Researcher: The target is the PEP-CTERM sorting domain-containing protein from Aetokthonos hydrillicola.

Target sequence: MMNTSKFSCLAGILVALGLLSNIKPADAITFNFSTTINGLNYSGTLDFASTGTNLAPLLNSNTVLTQYQGNTVNSTAASFVGSPKFDVTASTLTIASNGGLTYSSGQTLGFLSLSSIQDSSNFNSATATFTPVPFEFSPLEGMGLGLPLFIGVRILKKRNALKKSSRELQEITN

Starting nanobody: QVQLVESGGGLVQPGRSLRLSCAASGYDGDIFLMAWYRQAPGKQRELVASINYDGRTKYADSVKGRFTISRDNGKNTVYLQMNSLKPEDTAVYYCNVNEPEYWGQGTQVTVSS

Folding the sequences together gives this model.
């Protein structure tokens, strides 16, 4: 006879593990891209599970086309065309292997060497700018993922405390 | 090292057909964009046709309806079927991948009676 308490505990653990398995690694990073092709704006984001070389972007809600041919859109990348690969650091994104993304609304962009983006529908292209999306602060203190953030904040608070103490000493000696 | 090898050129009479092939080797990964360009004596190199990995194509106005570009992604090979050839199509035809990155050595096509 199986214990219902053990069954409930196992179900809770599996749900918790499932939720944790969906959390991005600590070095996950998203980049904005933007360009103007024949006077029309293109922009979006590319999401990566980590930094590294020859990485494909994740096909998720953070890999998205937000402007296409000057129009605002919200179109998630749905598939690769070829094998687009990137070299990813904390601050830079470089195309390592040319390829494309087809978005859910049917648009396709090519990501080609020399940081070019091509609109597949008309073969026009332009150099694009890739910039990291600022790290989204999520309070992950209990998981150890927030340690670098807390170190930075503690250093800033310590400097401010030192400045305040210095001003207070100056007032006392007057 | 990436190498592009064109084949299928030759001398043909007007109105006849030729099929060009270009095999890419040494490229790491799939090729997104493949194209054919041509250069006639005394002229600048010009786009003839291009094809994306997903099969979308673009043609020069002078060849629309006569030429068909196609590709075999499993072989990284691009083809140009040239029908109803005219003397004006005489040129060296070049294979190109991921414009402007890699070029073949070219294959001569001569259309004359």
């Amino acid at each position: 006879m199986m214990n219902t308490s053990k069954f409930s505990c196992l179900a809770g653990i599996l749900v918790a593990l499932g939720l944790l398995s969906n959390i991005k690694p600590a070095d996950a990073i998203t980049f904005n891209f933007s360009t103007t092709i024949n006077g029309l704006n293109y922009s979006g984001t590319l999401d990566f599970a980590s930094t590294g070389t020859n990485l494909a972007p994740l096909l998720n809600s953070n890999t998205v086309l937000t402007q296409y041919q000057g129009n605002t859109v919200n179109s998630t990348a749905a598939s690769f065309v070829g094998s687009p690969k990137f070299d990813v650091t904390a601050s830079t994104l470089t195309i390592a292997s040319n390829g494309g993304l087809t978005y859910s609304s049917g648009q396709t962009l090519g990501f080609l060497s020399l940081s070019s983006i091509q609109d597949s529908s008309n073969f026009n292209s332009a150099t694009a700018t890739f910039t990291p999306v600022p790290f989204e602060f999520s309070p992950l203190e209990g998981m150890g993922l927030g340690l670098p953030l807390f170190i930075g904040v503690r250093i800033l608070k310590k400097r401010n405390a030192l400045k305040k103490s210095s001003r207070e000493l100056q007032e006392i000696t007057n | 090292q990436v190498q592009l090898v064109e084949s299928g050129g030759g001398l043909v009479q007007p109105g006849r057909s030729l099929r060009l092939s270009c095999a890419a080797s040494g490229y790491d990964g799939d090729i997104f964009l493949m194209a054919w360009y041509r250069q006639a004596p005394g002229k600048q190199r010009e786009l003839v046709a291009s094809i994306n990995y997903d099969g979308r194509t673009k043609y020069a106005d002078s060849v629309k309806g006569r030429f068909t570009i196609s590709r075999d992604n499993g072989k990284n090979t691009v083809y140009l079927q040239m029908n109803s050839l005219k003397p004006e199509d005489t040129a060296v035809y070049y294979c190109n991948v991921n414009e402007p990155e890699y070029w073949g050595q070219g294959t001569q096509v001569t259309v004359s009676s």

Modeller: The structures and binding effects discussed here are all computed, and none is measured.

Researcher: With each chain numbered sequentially, what does L to R at position 33, in the binder's CDR1, do?

Modeller: It is predicted to weaken binding. In the starting design, L33 rests against the target's F123, while the mutant has no reliably modelled pose. A charged side chain is probably a poorer partner than leucine for that hydrophobic ring. The starting design remains the current lead.

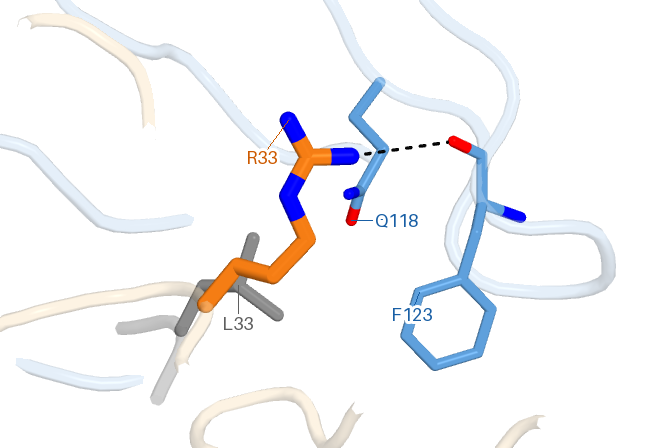
L to R at position 33 near target Q118 and F123, with the old side chain gray, the new one orange and target residues blue. Here and below, any dashes link polar atoms that lie close in one sampled model; the text follows the consensus of the predictions, so the two can differ.

Researcher: What about F to R at position 32 in CDR1, together with R to N at position 56 in CDR2?

Modeller: The pair is predicted to weaken binding greatly. Binder F32 lies against target V81, G99, G100, G110 and L112, whereas R56 only grazes the target. The mutant cannot be placed with confidence. I suspect the charge introduced at that nonpolar patch, but this mutant cannot separate the two mutations.

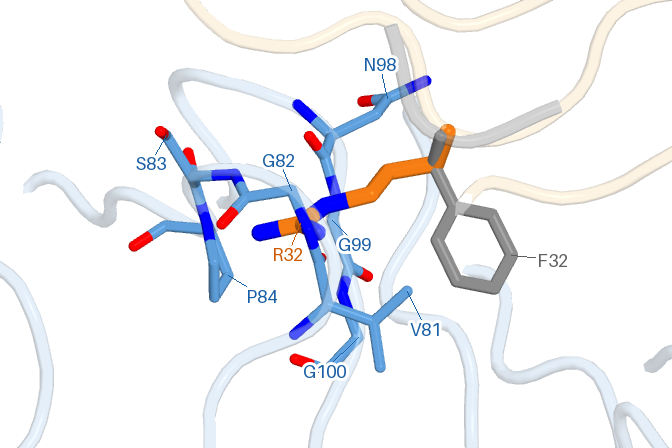
F to R at position 32, overlaid on the earlier pose, with target V81, G82, S83, P84, N98, G99 and G100.

Researcher: And F to N at position 32, alone?

Modeller: Predicted binding is again much weaker, and no dependable pose emerges. Asparagine is neutral, so added charge is not needed for a loss here. The target's glycines leave backbone exposed between valine and leucine, a surface that probably suits a broad, flat ring better than a small polar amide.

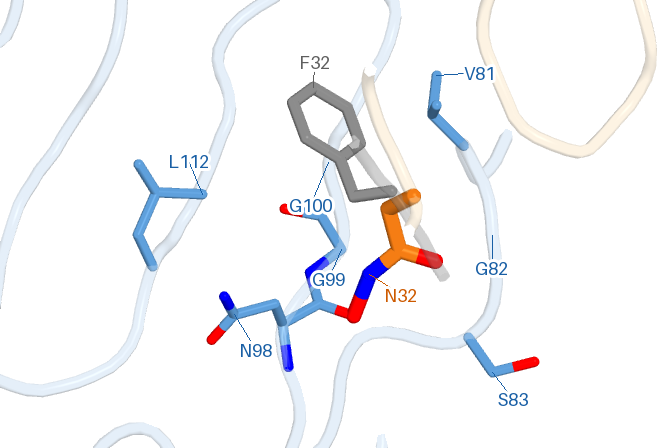
F to N at position 32, with target V81, G82, S83, N98, G99, G100 and L112.

Researcher: How does F to P at position 32 fare alongside S to R at position 50, in CDR2?

Modeller: Together they are predicted to weaken binding severely, leaving the pose unresolved. Proline removes the aromatic ring and constrains the backbone, while arginine may crowd the spot where the small S50 meets target F123. Either could be responsible, though the result fits the other replacements of F32.

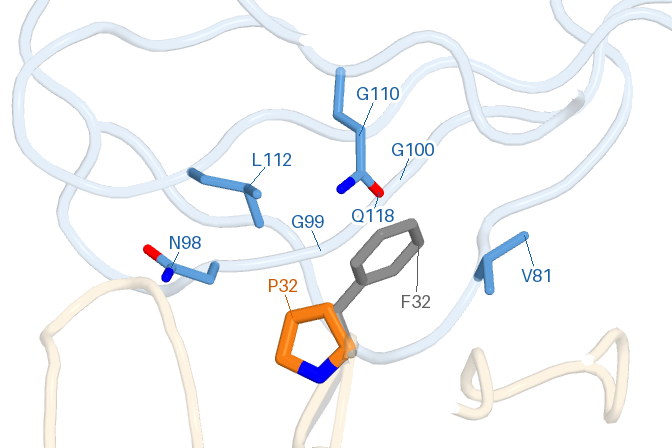
F to P at position 32, overlaid on the earlier pose, with target V81, N98, G99, G100, G110, L112 and Q118.

Researcher: What happens with Y to G at position 53, in CDR2?

Modeller: A large weakening of binding is predicted. Y53 covers target V81 and G82, at the edge of the patch used by binder F32. The mutant's placement is uncertain, but glycine has no side chain to cover that surface, and it may also loosen the loop.

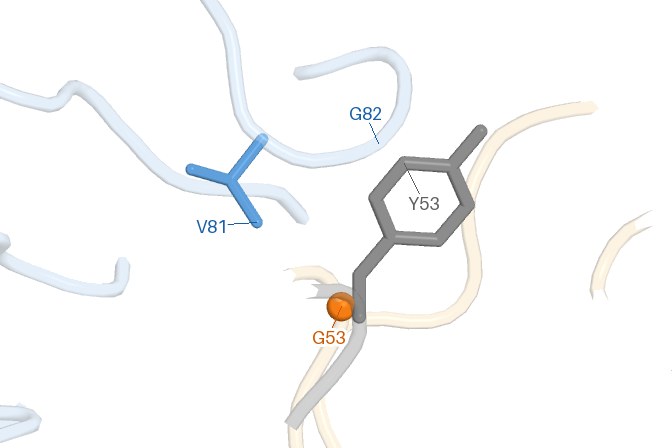
Y to G at position 53, overlaid on the earlier pose, with target V81 and G82.

Researcher: Suppose L to F at position 33 is combined with N to R at position 98, in CDR3?

Modeller: That is predicted to weaken binding. In the current lead, L33 touches target F123, and binder N98 touches the target's own N98. Both replacements are bulkier and might fit poorly. With no trustworthy pose for the mutant and neither mutation isolated, I cannot assign the loss.

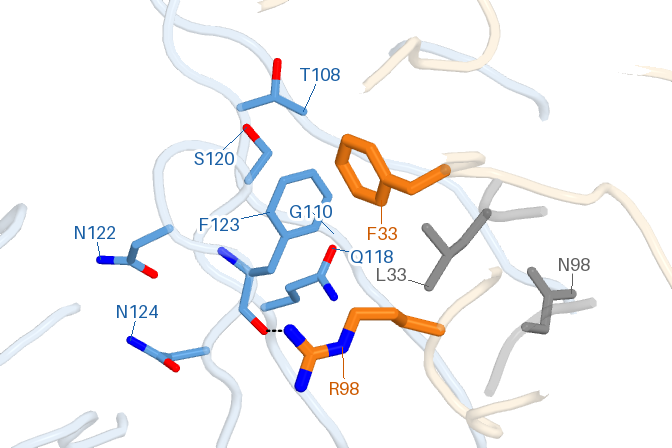
L to F at position 33 and N to R at position 98, with target residues including Q118, S120 and F123.

Researcher: What does N to S at position 52, in CDR2, do?

Modeller: Binding is expected to weaken. N52 hydrogen bonds to target S120 and leans on F123. Serine can also form hydrogen bonds, but it may be too short to do both jobs. That remains an inference, since the mutant has no clear pose.

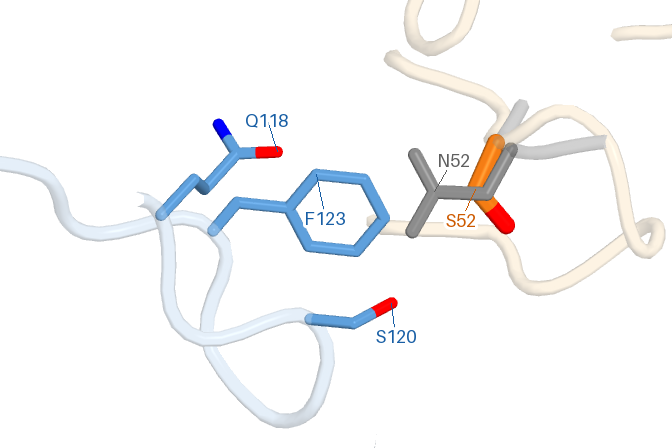
N to S at position 52, with target Q118, S120 and F123.

Researcher: And a larger residue there, N to Y at position 52?

Modeller: This one is predicted to weaken binding sharply, again without a reliable pose. The ring probably cannot fit where the amide sits or reproduce its bond to target S120. Taken with serine, this suggests that the site is sensitive to both size and hydrogen-bond geometry.

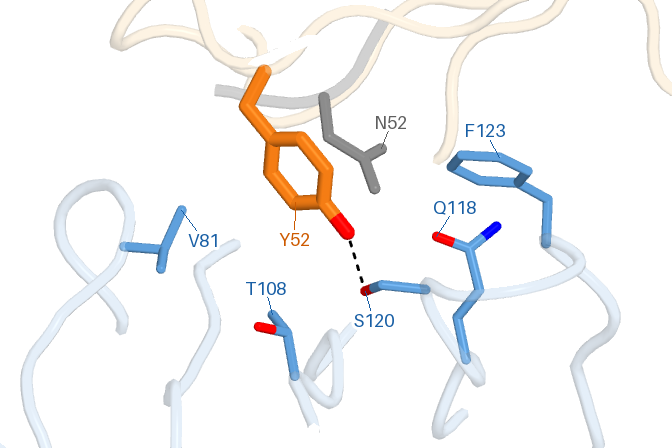
N to Y at position 52, with target V81, T108, Q118, S120 and F123.

Researcher: What about K to I at position 58 in CDR2, with P to G at position 100 in CDR3?

Modeller: They are predicted to strengthen binding greatly, and this mutant becomes the current lead. I58 meets target F123 as lysine does, while position 100 makes no lasting contact in either form. Elsewhere, binder D30 gains a backbone-to-backbone hydrogen bond with target G82, and F32 gains contact with target T108 and L109. Isoleucine may suit the aromatic ring better, and glycine may let CDR3 settle differently, but their contributions cannot be separated.

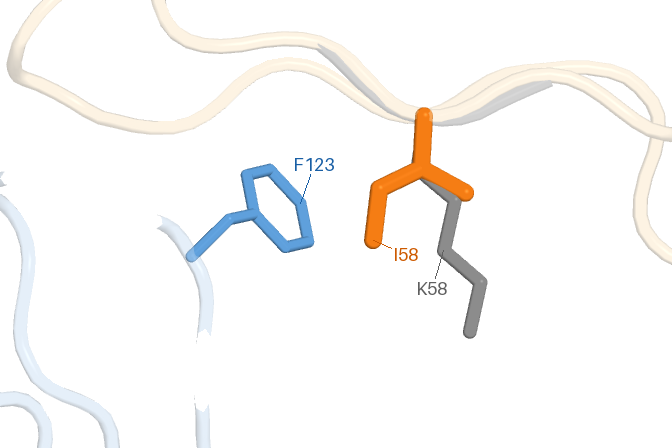
K to I at position 58, with the earlier binder overlaid on the mutant's pose beside target F123.

Researcher: On that background, what does T to Y at position 57, in CDR2, do?

Modeller: Predicted binding becomes much stronger, so Y57 joins the current lead. Both threonine and tyrosine only brush target F123, and the contacts do not explain the gain.

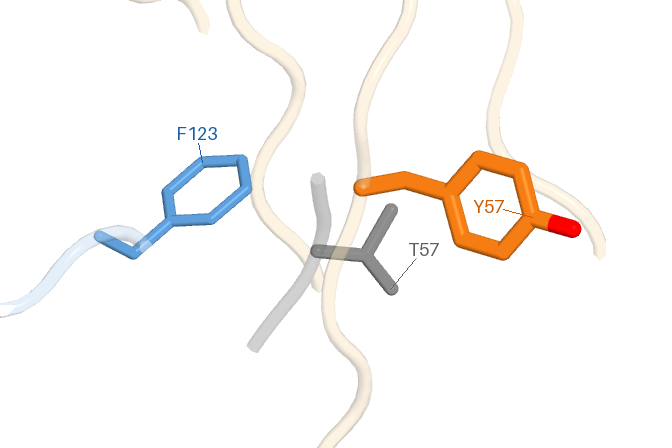
T to Y at position 57, with target F123.

Researcher: How about N to S at position 98 of the binder?

Modeller: It is predicted to weaken binding substantially. In the current lead, binder N98 makes a backbone hydrogen bond to target N98 and sits against that residue and L112. Serine merely skims target N98 and S113. CDR1 suffers too: Y27 loses its packing against target G82, and D28 and D30 lose backbone hydrogen bonds to target S83 and G82, respectively. Asparagine may therefore help seat the whole nanobody, and it is retained.

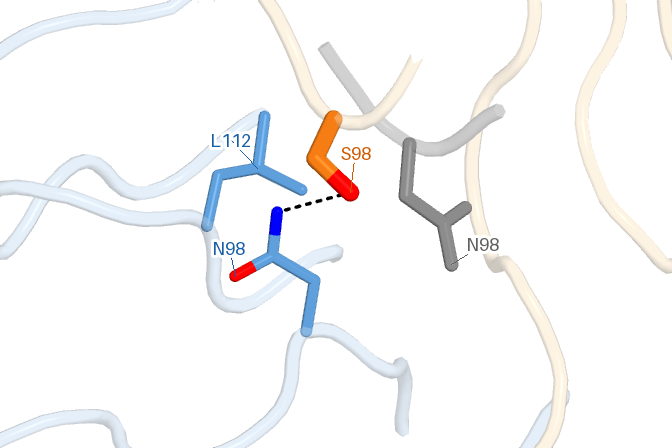
N to S at binder position 98, with target N98 and L112.

Researcher: What does R to N at position 56 do by itself?

Modeller: The mutation is predicted to strengthen binding and is carried forward. R56 lies against target S121 and F123, whereas N56 hydrogen bonds to the backbone of S120 and S121 and touches N122. Binder E99 also gains a hydrogen bond to the backbone of target L114. A short amide seems well matched to this target loop. Its earlier pairing with arginine at position 32 probably suffers from losing F32, although the background differs.

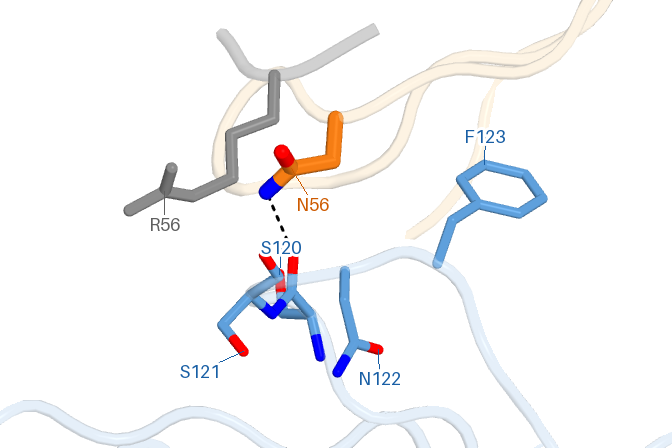
R to N at position 56, with target S120, S121, N122 and F123.

Researcher: And D to E at position 30, in CDR1?

Modeller: Predicted binding is essentially unchanged, and the current lead keeps D30. Either residue bonds through its backbone to the backbone of target G82, which is probably why a longer acidic side chain matters little.

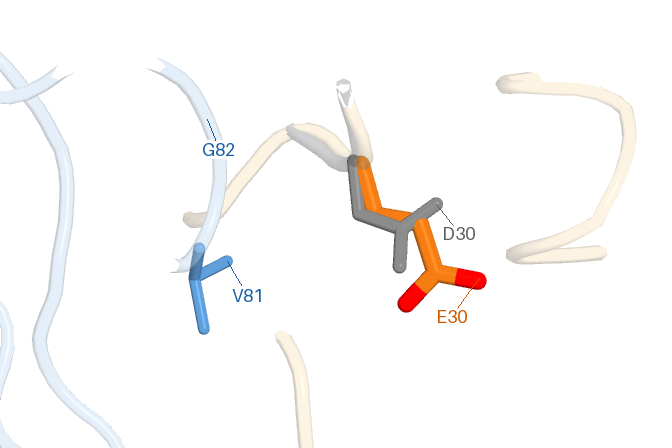
D to E at position 30, with target V81 and G82.

Researcher: What comes of S to Y at position 50 with I to L at position 51, both in CDR2?

Modeller: Binding is predicted to weaken greatly. S50 sits against target F123, which I51 hardly reaches, and the mutant has no convincing pose. Tyrosine may be too large for the space, as arginine may be. However, both replacements of S50 come with another mutation, and here leucine could also disturb the loop's support.

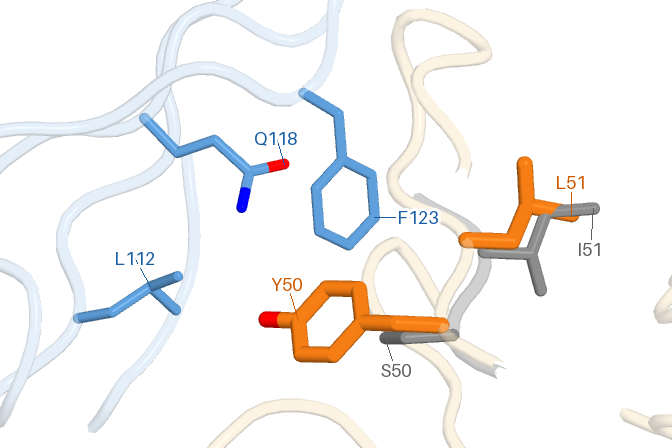
S to Y at position 50 and I to L at position 51, overlaid on the earlier pose, with target L112, Q118 and F123.

Researcher: What about L to Y at position 33, with E to D at position 99 in CDR3?

Modeller: The prediction is much weaker binding. Y33 still contacts target F123. Binder E99 packs against target L112 and L114 and hydrogen bonds to the backbone of L114 and S115, as well as to the S115 side chain. D99 keeps only the L112 contact. Aspartate, one carbon shorter, probably falls short of those partners, though tyrosine may share the blame.

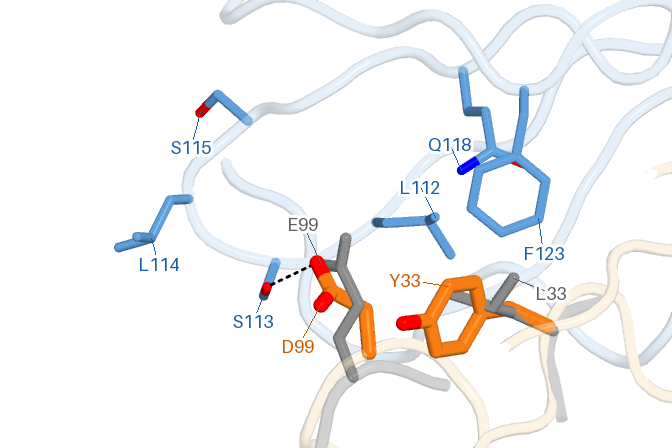
E to D at position 99 and L to Y at position 33, with target L112, S113, L114, S115, Q118 and F123.

Researcher: And D to P at position 54, in CDR2?

Modeller: It is predicted to weaken binding sharply. D54 hydrogen bonds to target S120 through both backbone and side chain. Proline still touches S120 but loses those bonds, consistent with its lack of a backbone NH or polar side chain. Binder Y27 also loses contact with target G82, and binder N56 with target N122, suggesting a wider shift.

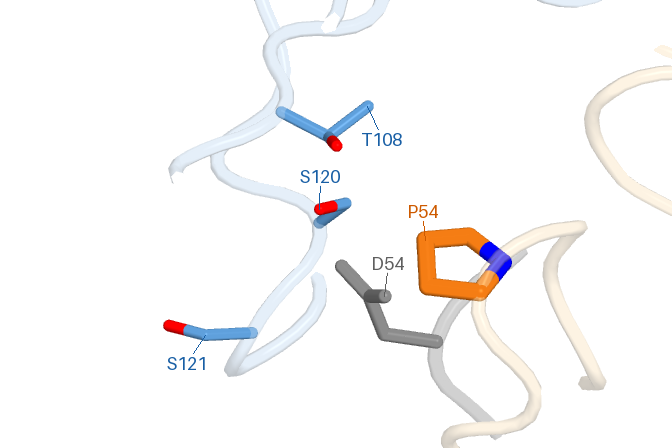
D to P at position 54, with target T108, S120 and S121.

Researcher: Which design comes out best overall?

Modeller: It is the one carrying R to N at position 56, T to Y at position 57, K to I at position 58 and P to G at position 100. It is predicted to bind far more strongly than the starting nanobody, with a confidently modelled interface.

Final sequence: QVQLVESGGGLVQPGRSLRLSCAASGYDGDIFLMAWYRQAPGKQRELVASINYDGNYIYADSVKGRFTISRDNGKNTVYLQMNSLKPEDTAVYYCNVNEGEYWGQGTQVTVSS

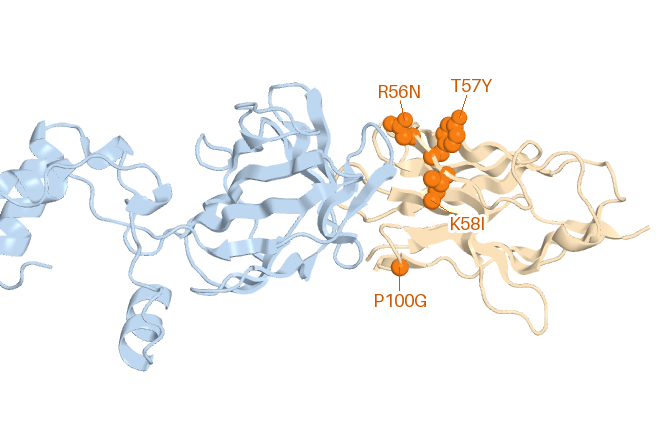
The final complex, with the target pale blue, the binder pale orange and side chains that differ from the start as orange spheres.

Researcher: What does this target want from a binder?

Modeller: The predictions favor aromatic rings at binder positions 32 and 53, covering the surface around target V81 and T108, with F32 extending to G110 and L112. Around target F123 they favor aliphatic L33, with small S50 and hydrophobic I58 alongside, though the evidence for those two comes from paired mutations. Y57 is favored for reasons the contacts leave open, and G100 only in company with I58.

They also favor polar side chains of the proper reach. Binder N52, D54 and N56 hydrogen bond around target S120, binder N98 meets target N98, and E99 reaches target L114 and S115. Position 30 works through its backbone and accepts either acidic residue.

The predictions argue against removing the rings at 32 or 53, putting arginine at 33, resizing N52 or shrinking N98, and placing proline at 54. Less certainly, they also discourage added bulk at 33, 50 or 98 and a shorter acid at 99.